# Shaping a nanobody against a transglutaminase-like protein

The target is a transglutaminase-like domain-containing protein from Gammaproteobacteria: MLKHQVALGNNKAKTEINPGFSSWHDELSIILSALDDLPLECHGISCSISFILRKAGIKHRCVVGYVTDTLSGNCATPHVWIELNDGWIIDYRLRMWFGDEDEVPHGVFHPSSEPTLYYKRTSKDLDTFETSDFLDFETELKLSHVKVSDDFVLENPNITCNSINNN

The starting binder is a nanobody: QVQLVESGGGLVQAGGSLRLSCTASGRTIDDYNMAWFRQAPGKEREFLATVMKYKGKTYYMDSVKGRFTISRDKGKNTVYLQMDSLKPEDTAVYYCTAQSYADRGKQYWGQGTQVTVSS

The predicted pose of the binder on its target:
């Protein structure tokens, strides 16, 4: 039961808080999981995800910082992840540092569902213009097949660009 | 395996400056994201700054931005932390770290160097 405090999405049935559960965010996690097998570390995968989110009009930050787990004492630094405007985190590469275990979160999750993990950001975000080197042909092809529909985005009004995001 | 040795710590008056050095052996620092941490007595370790393998980009925590500068010298296989405008609360043991994906998430630590800022 308590071991599920780091579990995510479909399986987090234990001491989770209401903000830590969302079918919309679970669906986003499934959509983005198409990118999970790219041979990219935390920097490269975050840039790839950011590209998809920007095309969809989903507001976010690409964050550089560090992650600690107060239970295990594990620390990942530097680490790169995505923060959505609604407070949810996207991180498909924490297991690279903390181990490939079910208890380590993977995908889209709310920080409240992971009370022993602390994500701390640096004073500036990753500059997406400086990440163009990650877009080799194979990566661009994979990205072209990941679709986030306008209807899906509209189901979460807290996540879209500002009031002019539809041009 | 990379080994890291910090040096340059010591006693300094508030408002003063110090430059810490972290010399790597065994591997080139170009293969790693390099970072500085500190730990004051009775406090948790605090991440301060990083210079990333990717294009040598630097990132700072708000607590040190504008006062501390991380840099590297590839020829000496050394990472520096230039610390200016030092305050008594900067008193801590300072650690250099190295991390890369190629080492399967292992993070390497130096032994630490003491910095003491007197008021």
């Amino acid at each position: 039961m308590l071991k599920h405090q780091v579990a995510l999405g479909n399986n987090k049935a234990k001491t989770e808080i209401n903000p830590g559960f969302s079918s919309w965010h679970d669906e986003l996690s499934i959509i983005l999981s198409a990118l999970d097998d790219l041979p990219l570390e935390c920097h490269g995968i975050s840039c790839s995800i950011s590209f998809i989110l920007r095309k969809a009009g989903i507001k976010h930050r690409c964050v550089v910082g560090y992650v600690t787990d107060t239970l295990s004492g594990n620390c990942a630094t530097p680490h790169v992840w995505i923060e959505l405007n609604d407070g949810w985190i996207i991180d498909y590469r924490l297991r690279m540092w903390f181990g490939d275990e079910d208890e380590v979160p993977h995908g889209v999750f709310h920080p409240s569902s992971e009370p022993t993990l602390y994500y701390k950001r640096t004073s500036k975000d990753l500059d997406t213009f400086e990440t163009s080197d990650f877009l080799d042909f194979e990566t661009e092809l994979k990205l072209s097949h990941v679709k986030v529909s306008d209807d899906f985005v509209l189901e979460n009004p807290n996540i879209t660009c500002n009031s002019i995001n539809n041009n | 395996q990379v080994q890291l040795v910090e040096s340059g710590g010591g006693l300094v008056q508030a408002g003063g400056s110090l430059r810490l050095s972290c010399t790597a052996s065994g591997r080139t620092i170009d293969d790693y994201n390099m970072a500085w941490f500190r730990q004051a007595p009775g406090k948790e370790r605090e991440f301060l700054a990083t210079v990333m393998k990717y294009k040598g980009k630097t990132y700072y925590m708000d607590s040190v931005k504008g006062r501390f500068t991380i840099s590297r010298d590839k020829g000496k296989n050394t990472v520096y932390l230039q610390m200016d405008s030092l305050k008594p609360e900067d008193t801590a043991v300072y650690y250099c770290t190295a991390q890369s994906y190629a080492d399967r998430g292992k993070q390497y630590w130096g032994q630490g160097t003491q910095v003491t800022v007197s008021s």

Residues are numbered sequentially along each chain, without an antibody numbering scheme. Every structure and effect described here is computed rather than measured.

At the starting site, the binder's CDR2 loop reaches the target's His43, acidic Glu130 and Asp133, and a patch formed by Val64, Thr122, Lys124 and Leu126. CDR3 meets the target's Glu41, Thr77, Met96 and Trp97, while CDR1 touches Pro78. The framework rests against target Tyr66 and hydrogen-bonds to target Ser123.

## CDR2 and CDR3

Q: Is the predicted effect of Y54I plus Q99N on affinity positive, negative or null?

A: Negative. In the starting binder, Tyr54 of CDR2 lies against target His43 and hydrogen-bonds to the Glu130 backbone. Gln99 of CDR3 bonds to the target's Thr77 backbone and touches Trp97. The variant has no reliable pose, so its contacts cannot explain the loss. The start remains the running best.

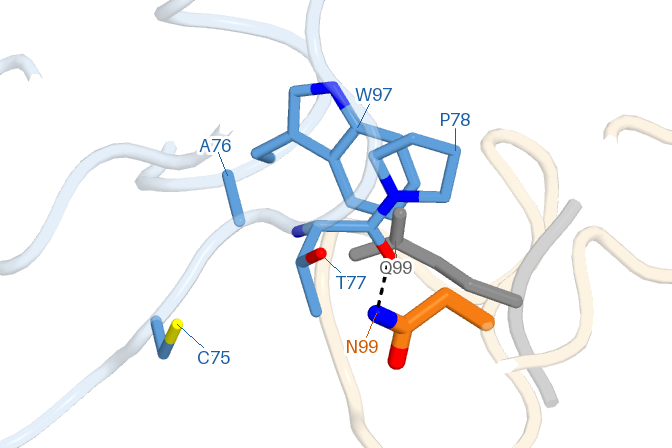
Q99N, with the old side chain gray, the new one orange, and target residues including Thr77, Pro78 and Trp97 blue. In every panel, a dashed line is a polar contact in that particular model; the text goes by what most predictions agree on, which may be fewer bonds.

Q: Weaker or stronger in prediction: the binder with Y59F and Q99Y?

A: Much weaker, and both changes are dropped. Binder Tyr59 covers the target's Val64 patch, and phenylalanine removes only its hydroxyl. A bulky ring at 99 may crowd the target's Thr77 loop, but the modelled pose is too uncertain to confirm this.

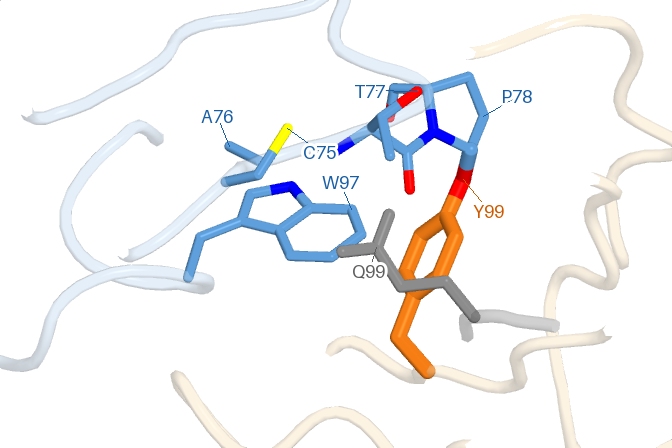
Q99Y beside target Cys75, Ala76, Thr77, Pro78 and Trp97.

Q: Up, down or flat: where do Y54T and Q99M send predicted binding?

A: Far down, so the start stays. Threonine removes the ring that meets target His43, and methionine lacks glutamine's hydrogen-bonding amide. Either could matter, as this variant also settles into no dependable pose.

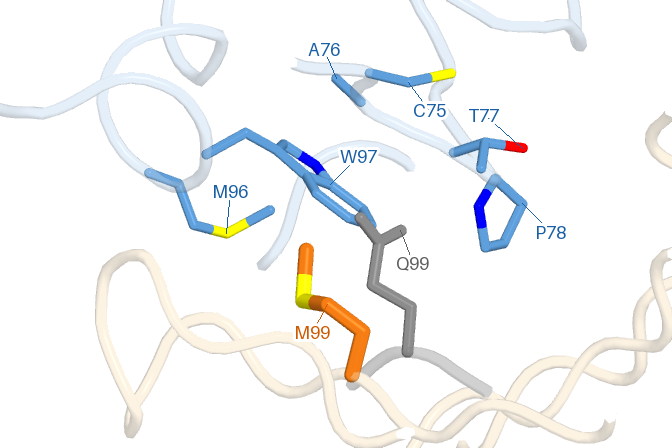
Q99M near target Thr77, Pro78, Met96 and Trp97.

## CDR1 and CDR2

Q: Does predicted binding rise after D31S and Y59F?

A: Yes, it rises, making this the running best. Binder position 31, in CDR1, has no stable target contact before or after. Phe59 keeps the tyrosine's contacts with target Val64, Thr122, Lys124 and Leu126. A less polar ring may suit this partly greasy patch, though the contacts do not reveal which change helps.

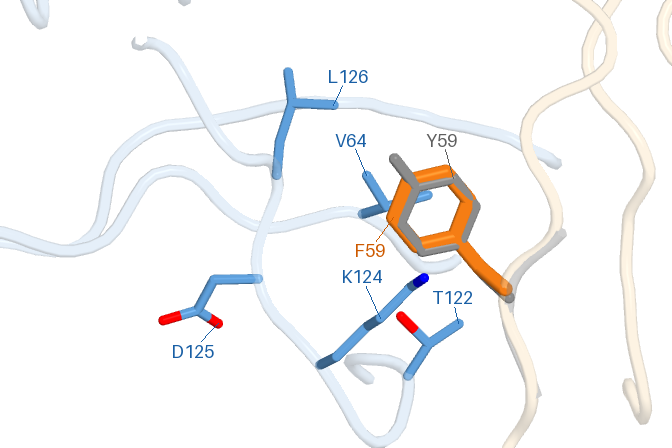
Y59F against target Val64, Thr122, Lys124 and Leu126.

Q: Do N33S and Y54I have a positive, negative or null effect on modelled affinity?

A: Negative, and neither is kept. Binder Ser33 touches target Pro78, as asparagine does. In the running best, Tyr54 rests on target His43 and Phe134; Ile54 keeps His43 but trades Phe134 for Asp133, a poor partner for a hydrocarbon. A new salt bridge from binder Lys53 to target Glu41 apparently cannot compensate.

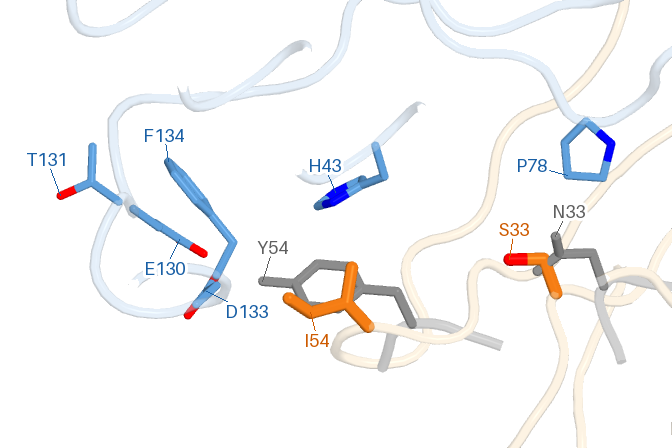
Y54I and N33S with target His43, Pro78, Asp133 and Phe134.

Q: Is the binder with G56N and K57E expected to be weaker or stronger?

A: Stronger, and both changes carry forward. Binder position 56 still makes no lasting contact. Reversing the charge at 57 swaps a salt bridge to target Glu130 for one to target Lys124, while binder Tyr54 gains a hydrogen bond to target Asp133. The new pairing may seat CDR2 better.

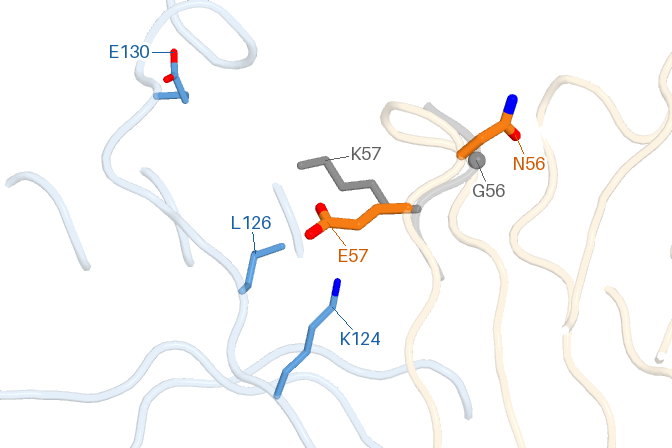
K57E and G56N near target Lys124, Leu126 and Glu130.

## Charges and rings across the interface

Q: Up, down or flat: how does the K55R, G105K variant affect computed binding?

A: Down, leaving the running best unchanged. Binder Lys55 forms a salt bridge with target Asp133, whereas Arg55 only grazes Asp127 and Glu130. In CDR3, Lys105 merely skims target Met96, Trp97 and Gly99, adding little over glycine. Binder Tyr54 also loses its bond to Asp133, and binder Tyr101 its contact with Trp97. Keeping a charge does not guarantee keeping its partner.

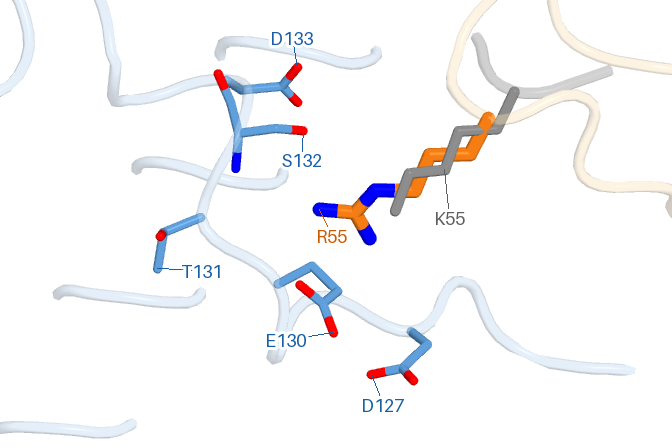
K55R near target Asp127, Glu130 and Asp133.

Q: Is the predicted effect of E57I with Y101R positive, negative or null?

A: Strongly negative, so both are discarded. Isoleucine cannot form binder Glu57's salt bridge to target Lys124. Arginine replaces the CDR3 ring that lies against target Glu41, Met96 and Trp97. Both losses are plausible causes, but there is no trustworthy pose to inspect.

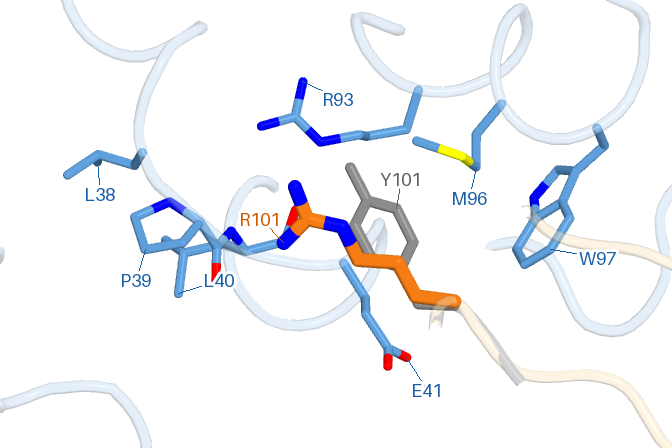
Y101R laid onto the earlier design's pose, near target Glu41, Arg93, Met96 and Trp97.

Q: Weaker or stronger, as modelled: the binder with Y54L and Q107N?

A: Weaker, and the running best holds. In CDR3, Asn107 preserves glutamine's hydrogen bond to the target's Thr77 backbone. Binder Leu54 still meets target His43 but has no hydroxyl for Asp133, which may explain the decline. Binder Tyr101 also slips off target Trp97.

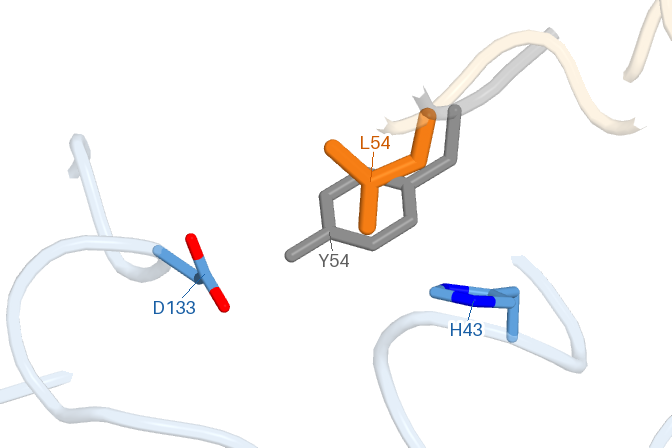
Y54L beside target His43 and Asp133.

Q: Does computed binding rise after F59W and G105Y?

A: No, it falls, and neither change stays. Binder Trp59 exchanges target Thr122 for Asp125, and Tyr105 makes fuller contact with target Met96 than glycine does. Binder Asp62 gains a hydrogen bond to target Ser123, but binder Tyr60 loses its backbone-to-backbone bond there. Binder Glu57 and Phe47 also lose target Lys124 and Thr122, respectively. The larger ring at 59 may displace this target loop.

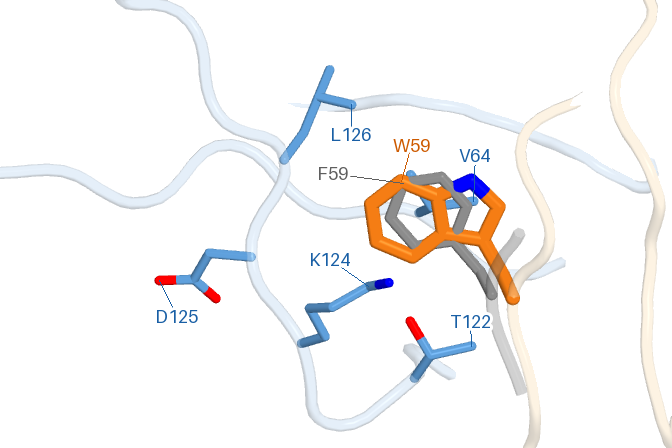
F59W among target Val64, Thr122, Lys124, Asp125 and Leu126.

Q: Does predicted binding go up, down or stay flat with T50L and Y54Q?

A: Sharply down, so the variant is set aside. In CDR2, Leu50 keeps threonine's contact with target Pro78 and adds Val64. Gln54 stays on target His43 but hydrogen-bonds to Glu41 instead of Asp133. A flexible amide may be a poor substitute for the ring, though leucine could share the blame.

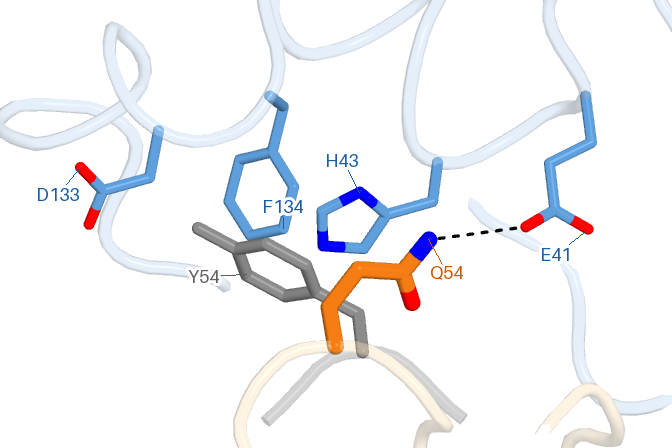
Y54Q with target Glu41, His43, Asp133 and Phe134.

## The target's Thr77 loop and Val64 patch

Q: Positive, negative or null: what do M34V and Q99N do to predicted affinity?

A: Positive, giving a new running best. Binder position 34, in CDR1, has no persistent target contact either way. Asn99, like Gln99 in the previous running best, bonds to the target's Thr77 and Pro78 backbones and touches Trp97.

Nearby packing shifts. Binder Phe37 gains target Tyr66, binder Met61 moves from Tyr66 to target Lys120, binder Gln107 settles against Thr77, and binder Lys65 leaves target Ser123. Either change could drive this reseating.

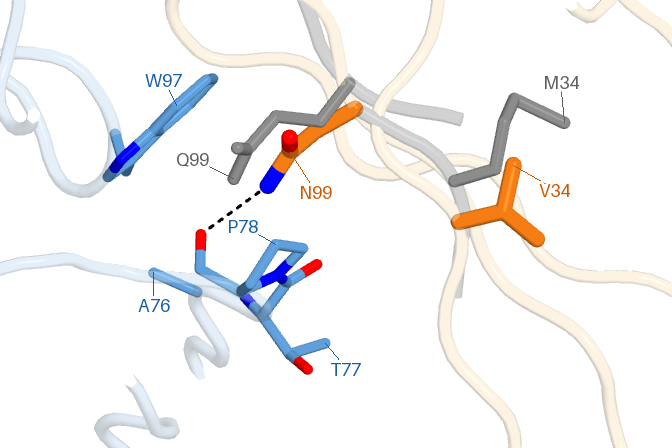
Q99N and M34V with target Ala76, Thr77, Pro78 and Trp97.

Q: Weaker or stronger in prediction: the binder with Y54S and F59Y?

A: Far weaker, and both are dropped. Binder Tyr59 has the same partners as Phe59, and binder Phe37 picks up target Cys75. Tyr54, however, lies against target His43, Asp133 and Phe134 and hydrogen-bonds to Asp133, while little Ser54 scarcely reaches His43. That loss is the likelier main cause.

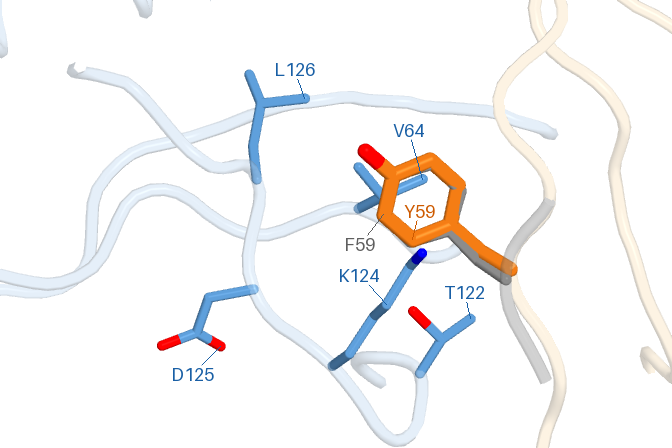
F59Y against target Val64, Thr122, Lys124 and Leu126.

Q: Up, down or flat: how do N56G and N99Q affect modelled binding?

A: Far down, so both asparagines stay. Binder position 56 still holds nothing on the target, and Gln99 keeps the backbone bonds while adding packing against target Pro78. Elsewhere in CDR3, Arg104 loses its contact with target Met96, and Gly105 its backbone bond to that residue. The longer amide may shift CDR3, or glycine may loosen CDR2.

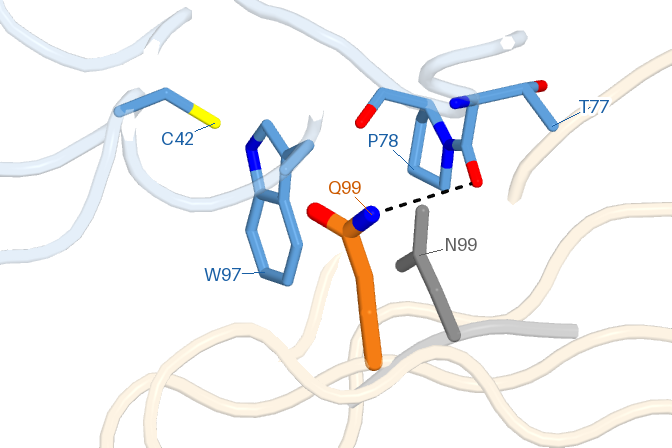
N99Q near target Cys42, Thr77, Pro78 and Trp97.

Q: Does predicted binding rise after T97S and K106L?

A: No, it falls, and the running best stands. Before and after, these CDR3 positions only brush target Thr77 and Trp97, respectively. Binder Tyr101 gains target Leu40, and binder Met61 loses target Lys120. These shifts offer no clear explanation.

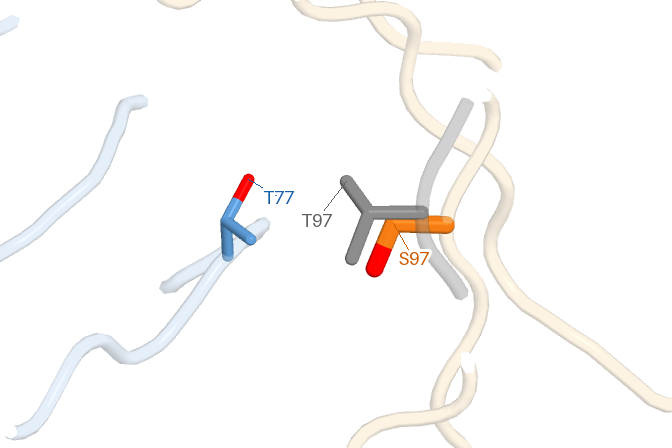
T97S beside target Thr77.

## The whole interface

The best design carries D31S, M34V, G56N, K57E, Y59F and Q99N. It has a confidently modelled interface and is predicted to bind far better than the start.

Its sequence is: QVQLVESGGGLVQAGGSLRLSCTASGRTIDSYNVAWFRQAPGKEREFLATVMKYKNETFYMDSVKGRFTISRDKGKNTVYLQMDSLKPEDTAVYYCTANSYADRGKQYWGQGTQVTVSS

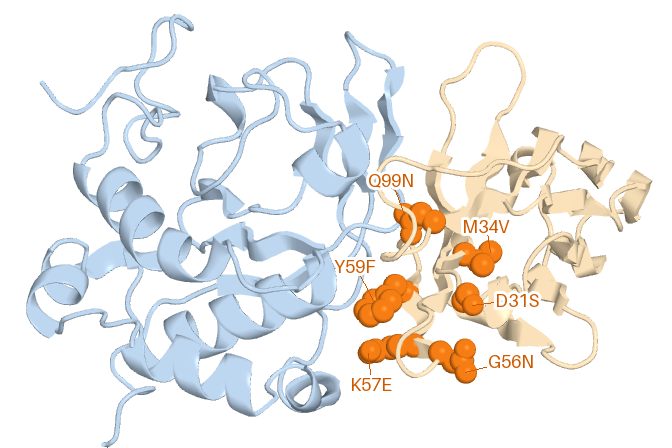
The final complex, with the target pale blue, the binder pale orange and side chains that differ from the start as orange spheres.

So what does this target want? In the binder's CDR2, the predictions favor tyrosine at 54, with a ring for target His43 and Phe134 and a hydroxyl for Asp133. They also favor glutamate at 57, opposite target Lys124, and phenylalanine at 59 on the Val64 patch.

In CDR3, they favor a short amide at 99 and glutamine at 107 for the target's Thr77 backbone, plus tyrosine at 101 against target Met96 and Trp97. Framework residues Phe37, Phe47 and Met61 supply packing, while binder Tyr60 and Gly105 make backbone bonds to target Ser123 and Met96, respectively.

The predictions discourage replacing Tyr54: every variant with isoleucine, threonine, leucine, glutamine or serine there fares worse. So do those with tryptophan at 59, tyrosine or methionine at 99, or arginine at 55 or 101. Because the changes come in pairs, each single-position preference remains an inference.